# Reading a nanobody interface on an HxlR-type protein, one swap at a time

A phenylalanine near the end of a helix, just before three acidic residues, was the landmark of this site. It belonged to the target, an HTH hxlR-type domain-containing protein from Bacteroidota, and the binder was a nanobody (VHH).

Target sequence: MNFEEFKNCGLRRSLDVLSGKWKPLILQNLFEEDRVRFVELWRNMPRVSKKVLAEQLKQLEEDFIIERIEVYNFPSEVYYKLTENGRKLGPVLSELHLWGNGLSKKMD

Starting nanobody: EVQLVESGGGLVQPGRSLTLSCAASGFIVRNGIVGWYRQAPGKQRELVAAIGPDIITYADSVKGRFTISRDNAKNSIYLQMNSLRPEDTALYYCAARYVLRDEIYWGQGTQVTVSS

Predicted starting complex, target first:
Amino acid sequence: MNFEEFKNCGLRRSLDVLSGKWKPLILQNLFEEDRVRFVELWRNMPRVSKKVLAEQLKQLEEDFIIERIEVYNFPSEVYYKLTENGRKLGPVLSELHLWGNGLSKKMD
Amino acid sequence: EVQLVESGGGLVQPGRSLTLSCAASGFIVRNGIVGWYRQAPGKQRELVAAIGPDIITYADSVKGRFTISRDNAKNSIYLQMNSLRPEDTALYYCAARYVLRDEIYWGQGTQVTVSS
């Protein structure tokens, strides 16, 4: 595999998309609700700053995993939901979750 | 509160068909991994079929005979069971799991009996 082939490697692209300390928890919330307000996501995530949360949400949006919906009220409301492409990650994330659980059993 | 309510079980002759239904509330079927398990007397509960976002899985023993489907608008899943055999006799459970959680939510079960 040359470098150009590596740049388009599916595993590398998948890991790039999922790279981020808070992305697993963001995705967990979005798989459990139809759509979630920014404030509610932040409240569910101990010790994350609003800036860091917004940055990781923006990365997921730029990767077409989630959609940002802004409702122009006073104050404005911002919601997030999975795209259809983001829902397709469900089975992949489930297998990673189950595989990762097996690692903790081996470390006792 | 997550609730899963099964229906459609019964007594049928071998070779006939049944459709099982499961209505969910408190769980978004479109986003989860949902499916059917069965348990025959004296046996372990086993996976029959599962449907998630962009994936469908069947147990080898039911491939080609059973079809799982979902209706996102009704928040429901279905199991079409064709060419039923006596070995398919079991209590059938609707089951649901969030993709990043371990907990499985279970229905009460609906009995399917395949007998002459």
């Amino acid at each position: 595999m040359n470098f150009e082939e590596f740049k388009n490697c599916g595993l590398r692209r998948s890991l790039d998309v999922l790279s981020g300390k808070w992305k697993p928890l963001i995705l967990q919330n979005l798989f459990e609700e139809d759509r979630v307000r920014f404030v509610e996501l932040w409240r569910n995530m101990p010790r994350v700053s609003k800036k860091v949360l917004a940055e990781q949400l923006k990365q997921l949006e730029e990767d077409f995993i989630i959609e940002r919906i802004e409702v122009y009220n006073f104050p404005s409301e911002v919601y997030y939901k999975l795209t259809e492409n983001g829902r397709k990650l469900g089975p992949v994330l489930s297998e990673l979750h189950l595989w990762g659980n097996g690692l903790s059993k081996k470390m006792d | 509160e997550v609730q899963l309510v099964e229906s459609g079980g019964g007594l049928v002759q071998p070779g006939r068909s049944l459709t099982l239904s499961c209505a969910a509330s408190g769980f978004i079927v479109r986003n989860g991994i949902v499916g059917w398990y069965r348990q025959a007397p004296g046996k372990q509960r086993e996976l029959v079929a599962a449907i998630g976002p962009d994936i469908i899985t069947y147990a080898d023993s039911v491939k080609g005979r059973f079809t799982i489907s979902r209706d996102n608008a009704k928040n429901s899943i279905y199991l079409q069971m064709n060419s039923l055999r006596p070995e398919d006799t079991a209590l059938y459970y609707c089951a649901a799991r969030y993709v990043l959680r371990d907990e499985i939510y279970w229905g009460q079960g609906t009995q399917v009996t395949v007998s002459s």

Numbering runs sequentially along each chain, with no antibody scheme. The phenylalanine, target F31, met binder N31 in CDR1 and V99 in CDR3. CDR1 also reached the target's acidic loop at E33 and D34, while CDR2 lay against a second helix at R87, K88 and P91. CDR3 spanned both helices.

All structures and outcomes here came from computational prediction, and none was measured in an experiment. Each variant carried one swap and was compared with the incumbent, the best design up to that point.

## 1. P53→A

Binder P53, in CDR2, rested against target R87 and P91. Swapping it for alanine improved predicted binding, and this variant became the incumbent.

A53 kept the P91 contact and touched K88 in place of R87. Binder I33 came up against target P91 and S94, while binder D54 eased away from K88. Proline restricts the backbone, so removing it may have let the loop settle more comfortably on the helix.

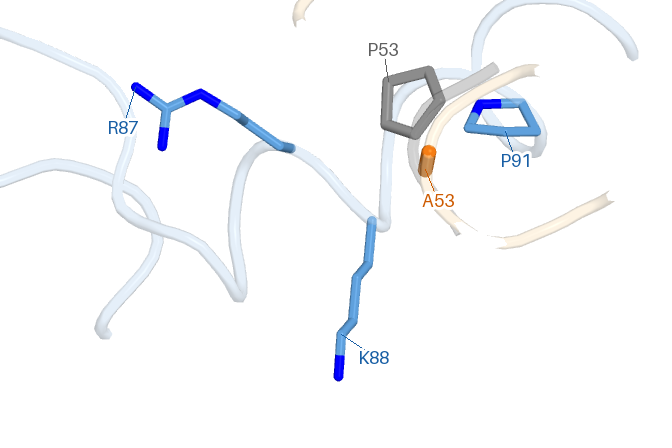
P53→A, with the old side chain in gray, the new one in orange, and target R87, K88 and P91 in blue. Each close-up shows one of several predicted models, with close polar atoms joined by dashes; the description keeps to bonds found in a majority of the models.

## 2. D54→E

In CDR2, binder D54 only grazed target K88. Lengthening it to glutamate greatly reduced predicted binding, so the aspartate stayed.

E54 leaned on K88 and formed a salt bridge with it. Meanwhile, binder N31 traded its hydrogen bond to target R87 for one to the backbone of E33. These contacts did not readily explain so large a loss. Aspartate often stabilizes tight turns, so the longer side chain may have disturbed the loop's shape.

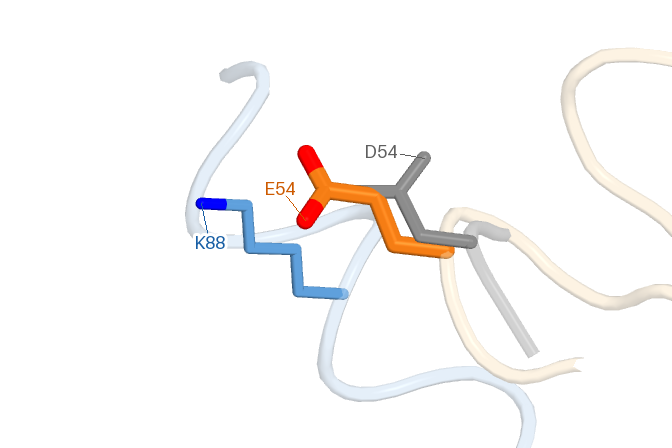
D54→E beside target K88.

## 3. R30→H

Binder R30, in CDR1, lay against target R87, putting two positive charges close together. With histidine there, predicted binding was essentially unchanged, and the incumbent was kept.

H30 still touched R87 and added a hydrogen bond to it, but binder N31 lost its own bond to that arginine. Any relief from charge repulsion may have been offset, or position 30 may simply have mattered little.

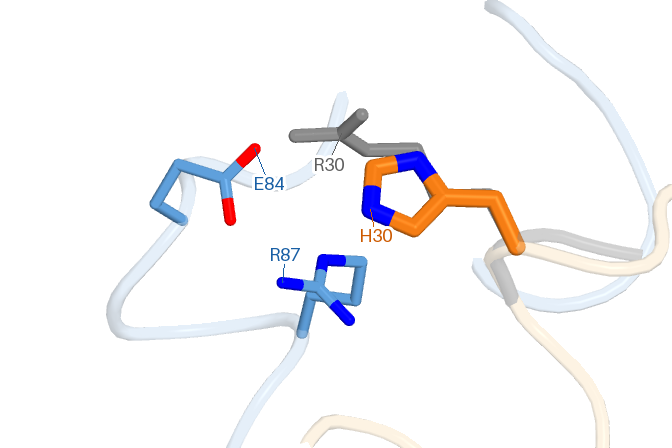
R30→H with target E84 and R87.

## 4. I55→L

Binder I55, in CDR2, sat on the ring of target P91. A swap to leucine left predicted binding about the same and was not carried forward.

L55 made only glancing contact with P91. Loosening this contact had no clear cost, which suggested that the exact fit of this side chain contributed little.

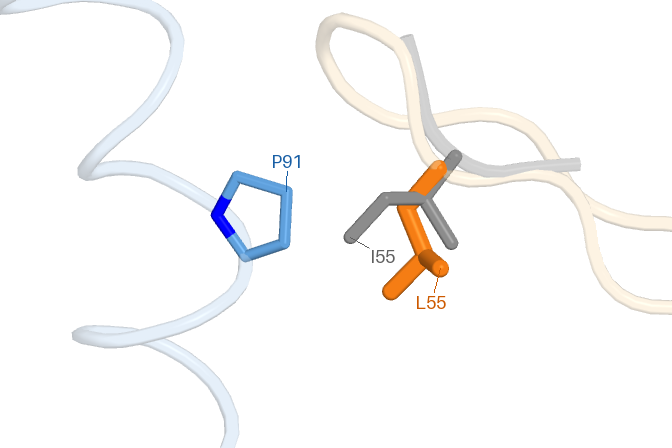
I55→L next to target P91.

## 5. G52→A

Binder G52, also in CDR2, was just within reach of target P91. Predicted binding improved with alanine, and A52 joined A53 in the incumbent.

The alanine still only brushed P91, and binder I33 lost its contacts with target P91 and S94, so added packing did not account for the gain. Alanine allows fewer backbone conformations than glycine and may have steadied the loop.

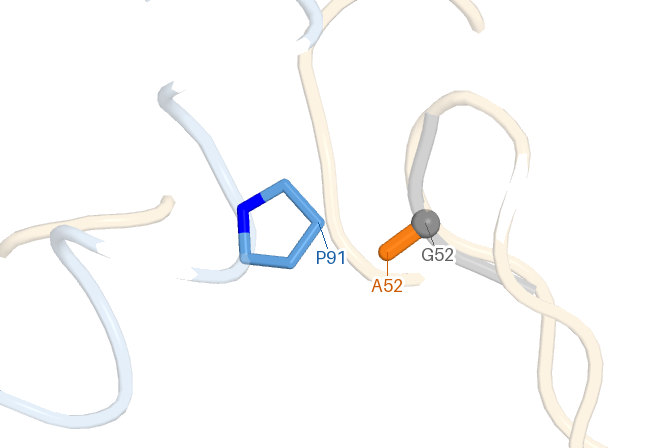
G52→A near target P91.

## 6. V99→P

In CDR3, binder V99 nestled against target F31 and G90. Proline in its place improved predicted binding, giving an incumbent with G52→A/P53→A/V99→P.

P99 touched the same two residues, but new contacts appeared elsewhere: binder Y98 with target F31, L100 with target L27, and A52 with target P91. Binder I28 lost touch with target D34. Glycine leaves a shallow hollow on a helix, and the compact proline ring probably suited the one at G90 while holding neighboring CDR3 residues in position.

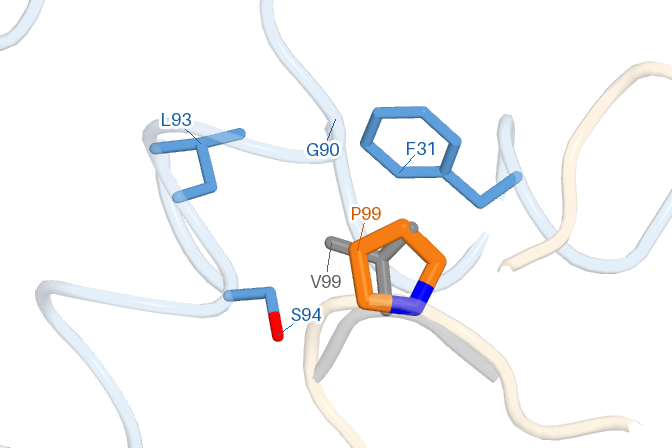
V99→P among target F31, G90, L93 and S94.

## 7. D54→R

Binder D54, still in marginal contact with target K88, was swapped for arginine. Predicted binding was reduced, and the incumbent stood.

R54 pressed against K88, bringing like charges together, and binder P99 gained a contact with target S94. Repulsion may have contributed, but the oppositely charged glutamate had also done badly. Greater size or the loss of aspartate's local geometry fitted both results better than charge alone.

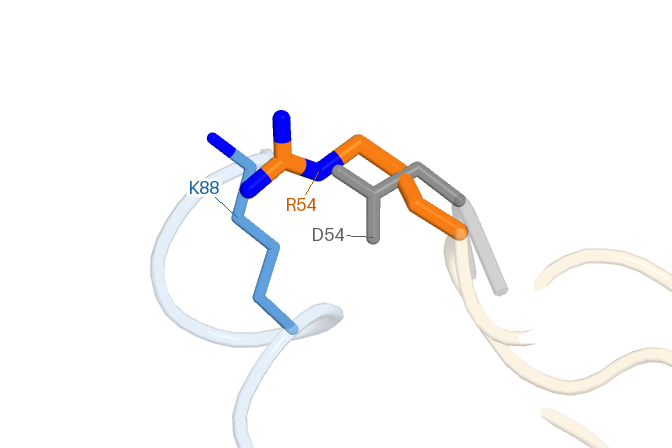
D54→R alongside target K88.

## 8. R30→G

In this incumbent, binder R30 formed a salt bridge with target D34 and lay against R87, close to the positive charges of both R87 and K81. Cutting it back to glycine made no appreciable difference to predicted binding, so R30 remained.

G30 scarcely reached R87, and binder P99 picked up a contact with target S94. The salt bridge and the repulsions vanished together, so they may have roughly cancelled. As with histidine, the arginine looked dispensable.

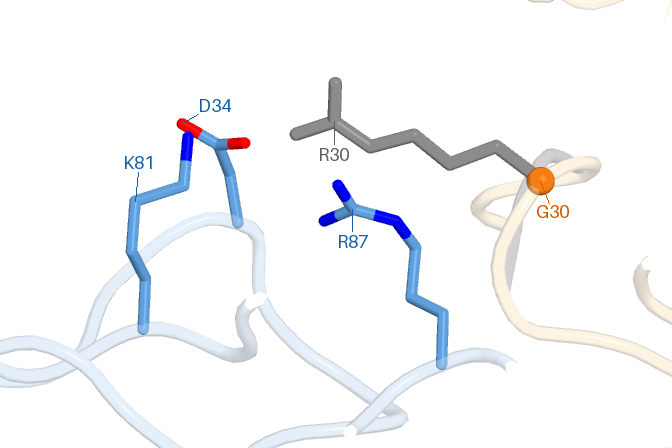
R30→G with target D34, K81 and R87.

## 9. N31→M

Binder N31, in CDR1, touched target F31 and hydrogen-bonded to its backbone and to target R87. Predicted binding held level with methionine, and the swap was not kept.

M31 made neither hydrogen bond, but lay against target F31 and L82. Binder R30 also moved away from target K81. The added hydrophobic contact plausibly compensated for the lost polar ones.

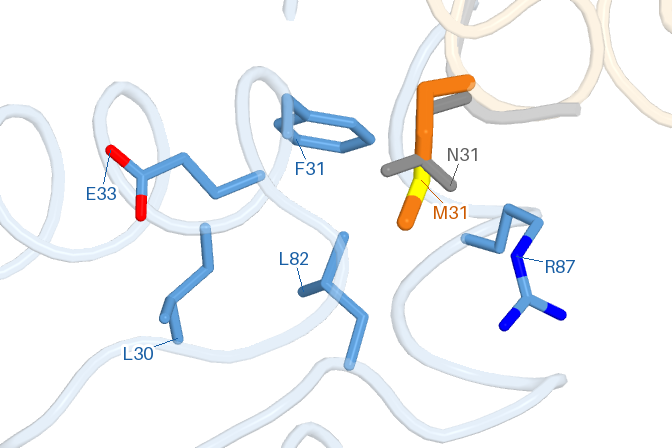
N31→M among target L30, F31, E33, L82 and R87.

## 10. P99→H

Binder P99 occupied the spot beside target F31 and G90. Histidine there reduced predicted binding, and proline was retained.

H99 kept both contacts, reached P91, and hydrogen-bonded to the G90 backbone. It also bonded to target S94 through both its side chain and its backbone, and binder R101 gained a bond to target Q28. However, binder R97 lost its bond to S94, and A52 lost its packing against P91. The larger, less constrained residue apparently made its contacts at the expense of the surrounding fit.

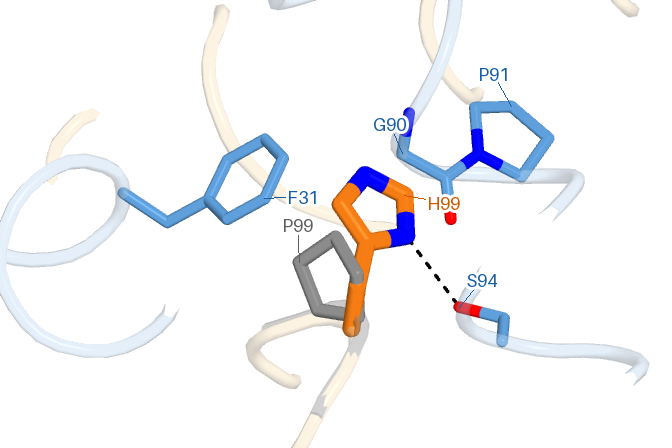
P99→H with target F31, G90, P91 and S94.

## 11. L100→A

Binder L100, in CDR3, bridged the two target helices by touching L27, Q28 and L93. Trimming it to alanine reduced predicted binding, so leucine stayed.

A100 lost all three contacts and touched only target H97, while binder R101 stopped packing against target E32. A methyl group was probably too short to cover the hydrophobic patch formed by the two target leucines.

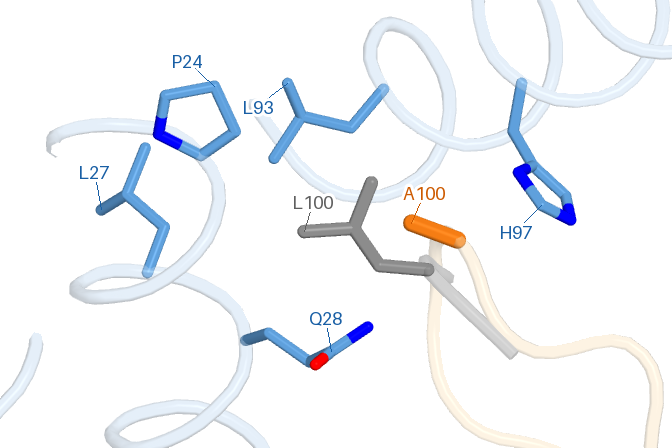
L100→A amid target P24, L27, Q28, L93 and H97.

## 12. L100→I

The same binder leucine, resting on target L27, Q28 and L93, was next swapped for isoleucine. Predicted binding was effectively unchanged, and the incumbent kept L100.

I100 touched Q28 and L93, though not L27, and its backbone hydrogen-bonded to Q28. Binder R30 switched its salt bridge from target D34 to E84. Taken with the alanine result, this suggested that hydrophobic bulk mattered more here than the exact branching.

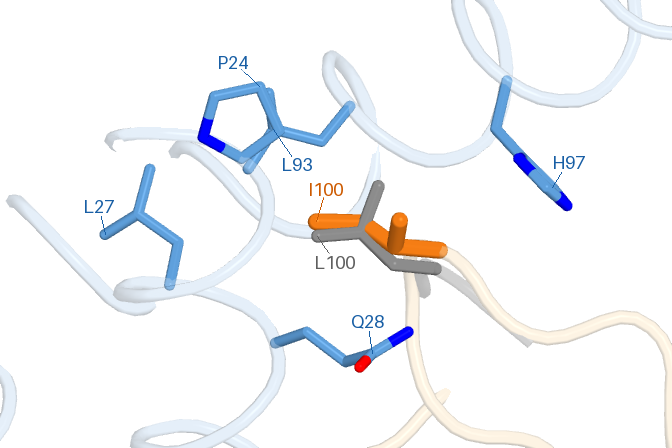
L100→I with target P24, L27, Q28, L93 and H97.

## 13. I55→L

Binder I55, lying against target P91, was again swapped for leucine, now with A52 and P99 present. There was no clear change in predicted binding, and isoleucine remained.

This time L55 stayed in full contact with P91. The outcome was the same whether leucine sat snugly or loosely, so either aliphatic side chain seemed adequate.

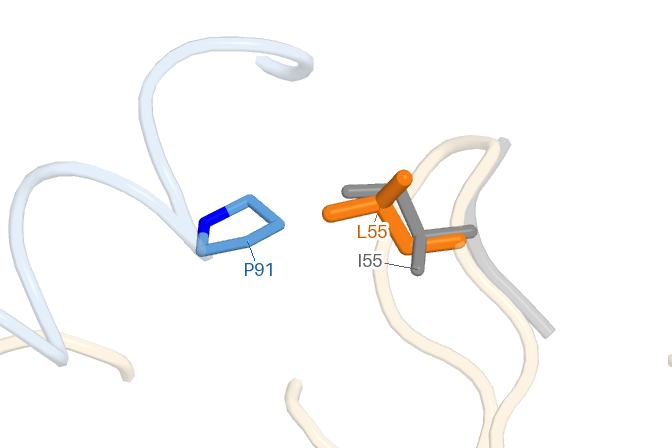
I55→L beside target P91.

## 14. Y98→L

Binder Y98, in CDR3, lay across target F31 and E32. Predicted binding was reduced with leucine, and the variant was set aside.

L98 touched the same pair, but binder R101 lost its packing against E32, while I28 regained contact with target D34. A broad aromatic ring may have covered F31 and supported the neighboring arginine better than a branched side chain could.

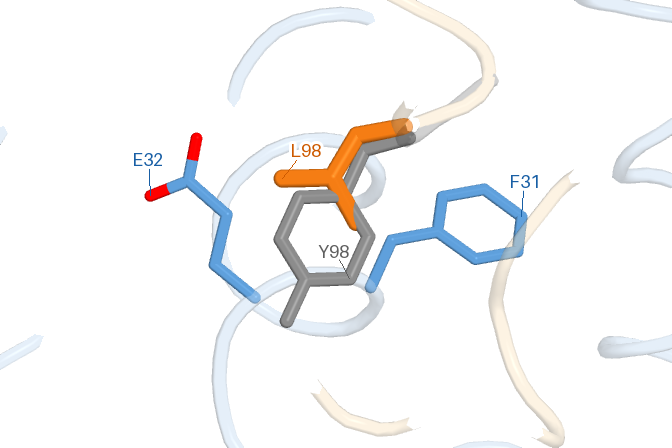
Y98→L against target F31 and E32.

## 15. D102→S

Binder D102, in CDR3, hydrogen-bonded to target H97 and N101. Serine left predicted binding much as it was and was not adopted.

S102 bonded to both partners, and the backbone of binder L100 gained a hydrogen bond to target Q28. A small polar group seemed sufficient here, with no need for a negative charge.

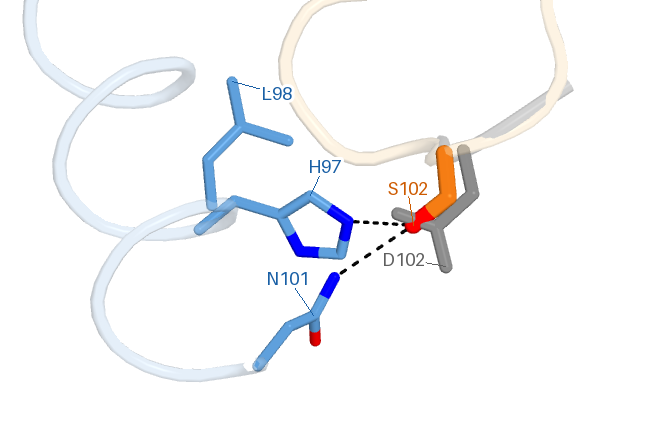
D102→S with target H97, L98 and N101.

## 16. P99→W

Binder P99, seated against target F31 and G90, was swapped for tryptophan. This reduced predicted binding, leaving the incumbent in place.

W99 spread over F31, G90, P91 and S94, its backbone hydrogen-bonded to S94, and binder L100 reached F31. Yet binder A52 and I55 both lost their packing against target P91. Like histidine, the big ring seemed to crowd CDR2 off that surface while giving up proline's rigidity.

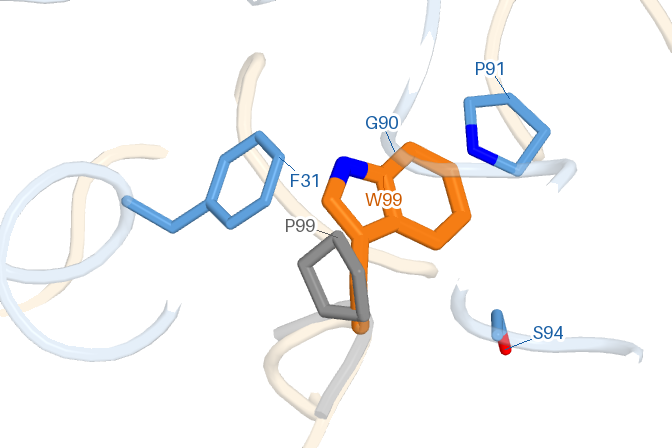
P99→W among target F31, G90, P91 and S94.

## 17. D54→L

Binder D54, just skimming target K88, was swapped for leucine. Predicted binding was reduced, and aspartate was kept.

L54 rested on K88, with no contacts changed elsewhere. Acidic, basic and hydrophobic replacements had all made closer contact with this lysine, and all had fared worse. The likeliest reading was that the short aspartate suited the loop, although the contacts alone could not establish that.

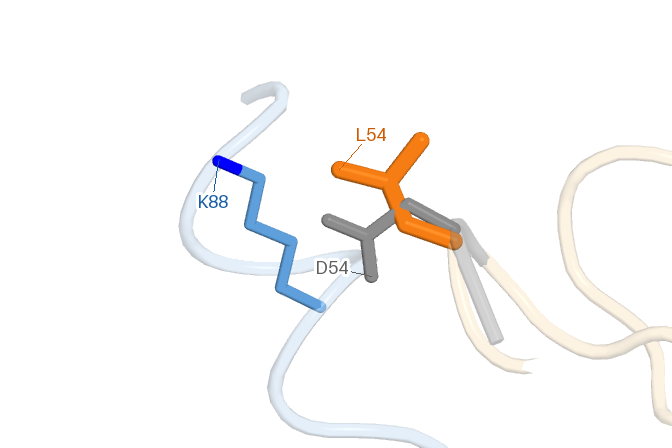
D54→L next to target K88.

## The resulting design

The best design overall carried G52→A/P53→A/V99→P, and its predicted binding was greatly improved over the start. Its interface was modelled with confidence.

Final nanobody: EVQLVESGGGLVQPGRSLTLSCAASGFIVRNGIVGWYRQAPGKQRELVAAIAADIITYADSVKGRFTISRDNAKNSIYLQMNSLRPEDTALYYCAARYPLRDEIYWGQGTQVTVSS

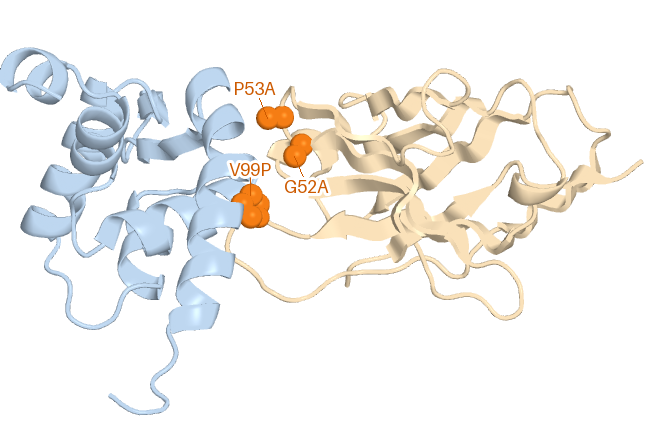
The whole final complex, with the target in pale blue, the binder in pale orange, and the side chains from G52→A/P53→A/V99→P as orange spheres.

## What this target wanted from a binder

The predictions favored a CDR3 fitted closely around target F31 and across the two helices. That meant an aromatic residue at binder position 98 against F31 and E32, a compact proline at 99 over G90, and leucine or isoleucine at 100 reaching Q28 and L93. In CDR2, they favored alanines at 52 and 53 beside target P91, with aspartate retained at 54.

Other binder positions were more forgiving. Position 30 accepted histidine or glycine, 31 methionine, 55 leucine and 102 serine. Binder I28, R97 and R101 contacted the target but were never swapped, so their importance remained untested.

The predictions argued against large rings at 99, shrinking 100 to alanine, trading the tyrosine at 98 for leucine, and larger side chains at 54, whatever their charge. Extra hydrogen bonds or a new salt bridge did not guarantee better predicted binding. The gains came from small residues that probably shaped the loops to fit the helices.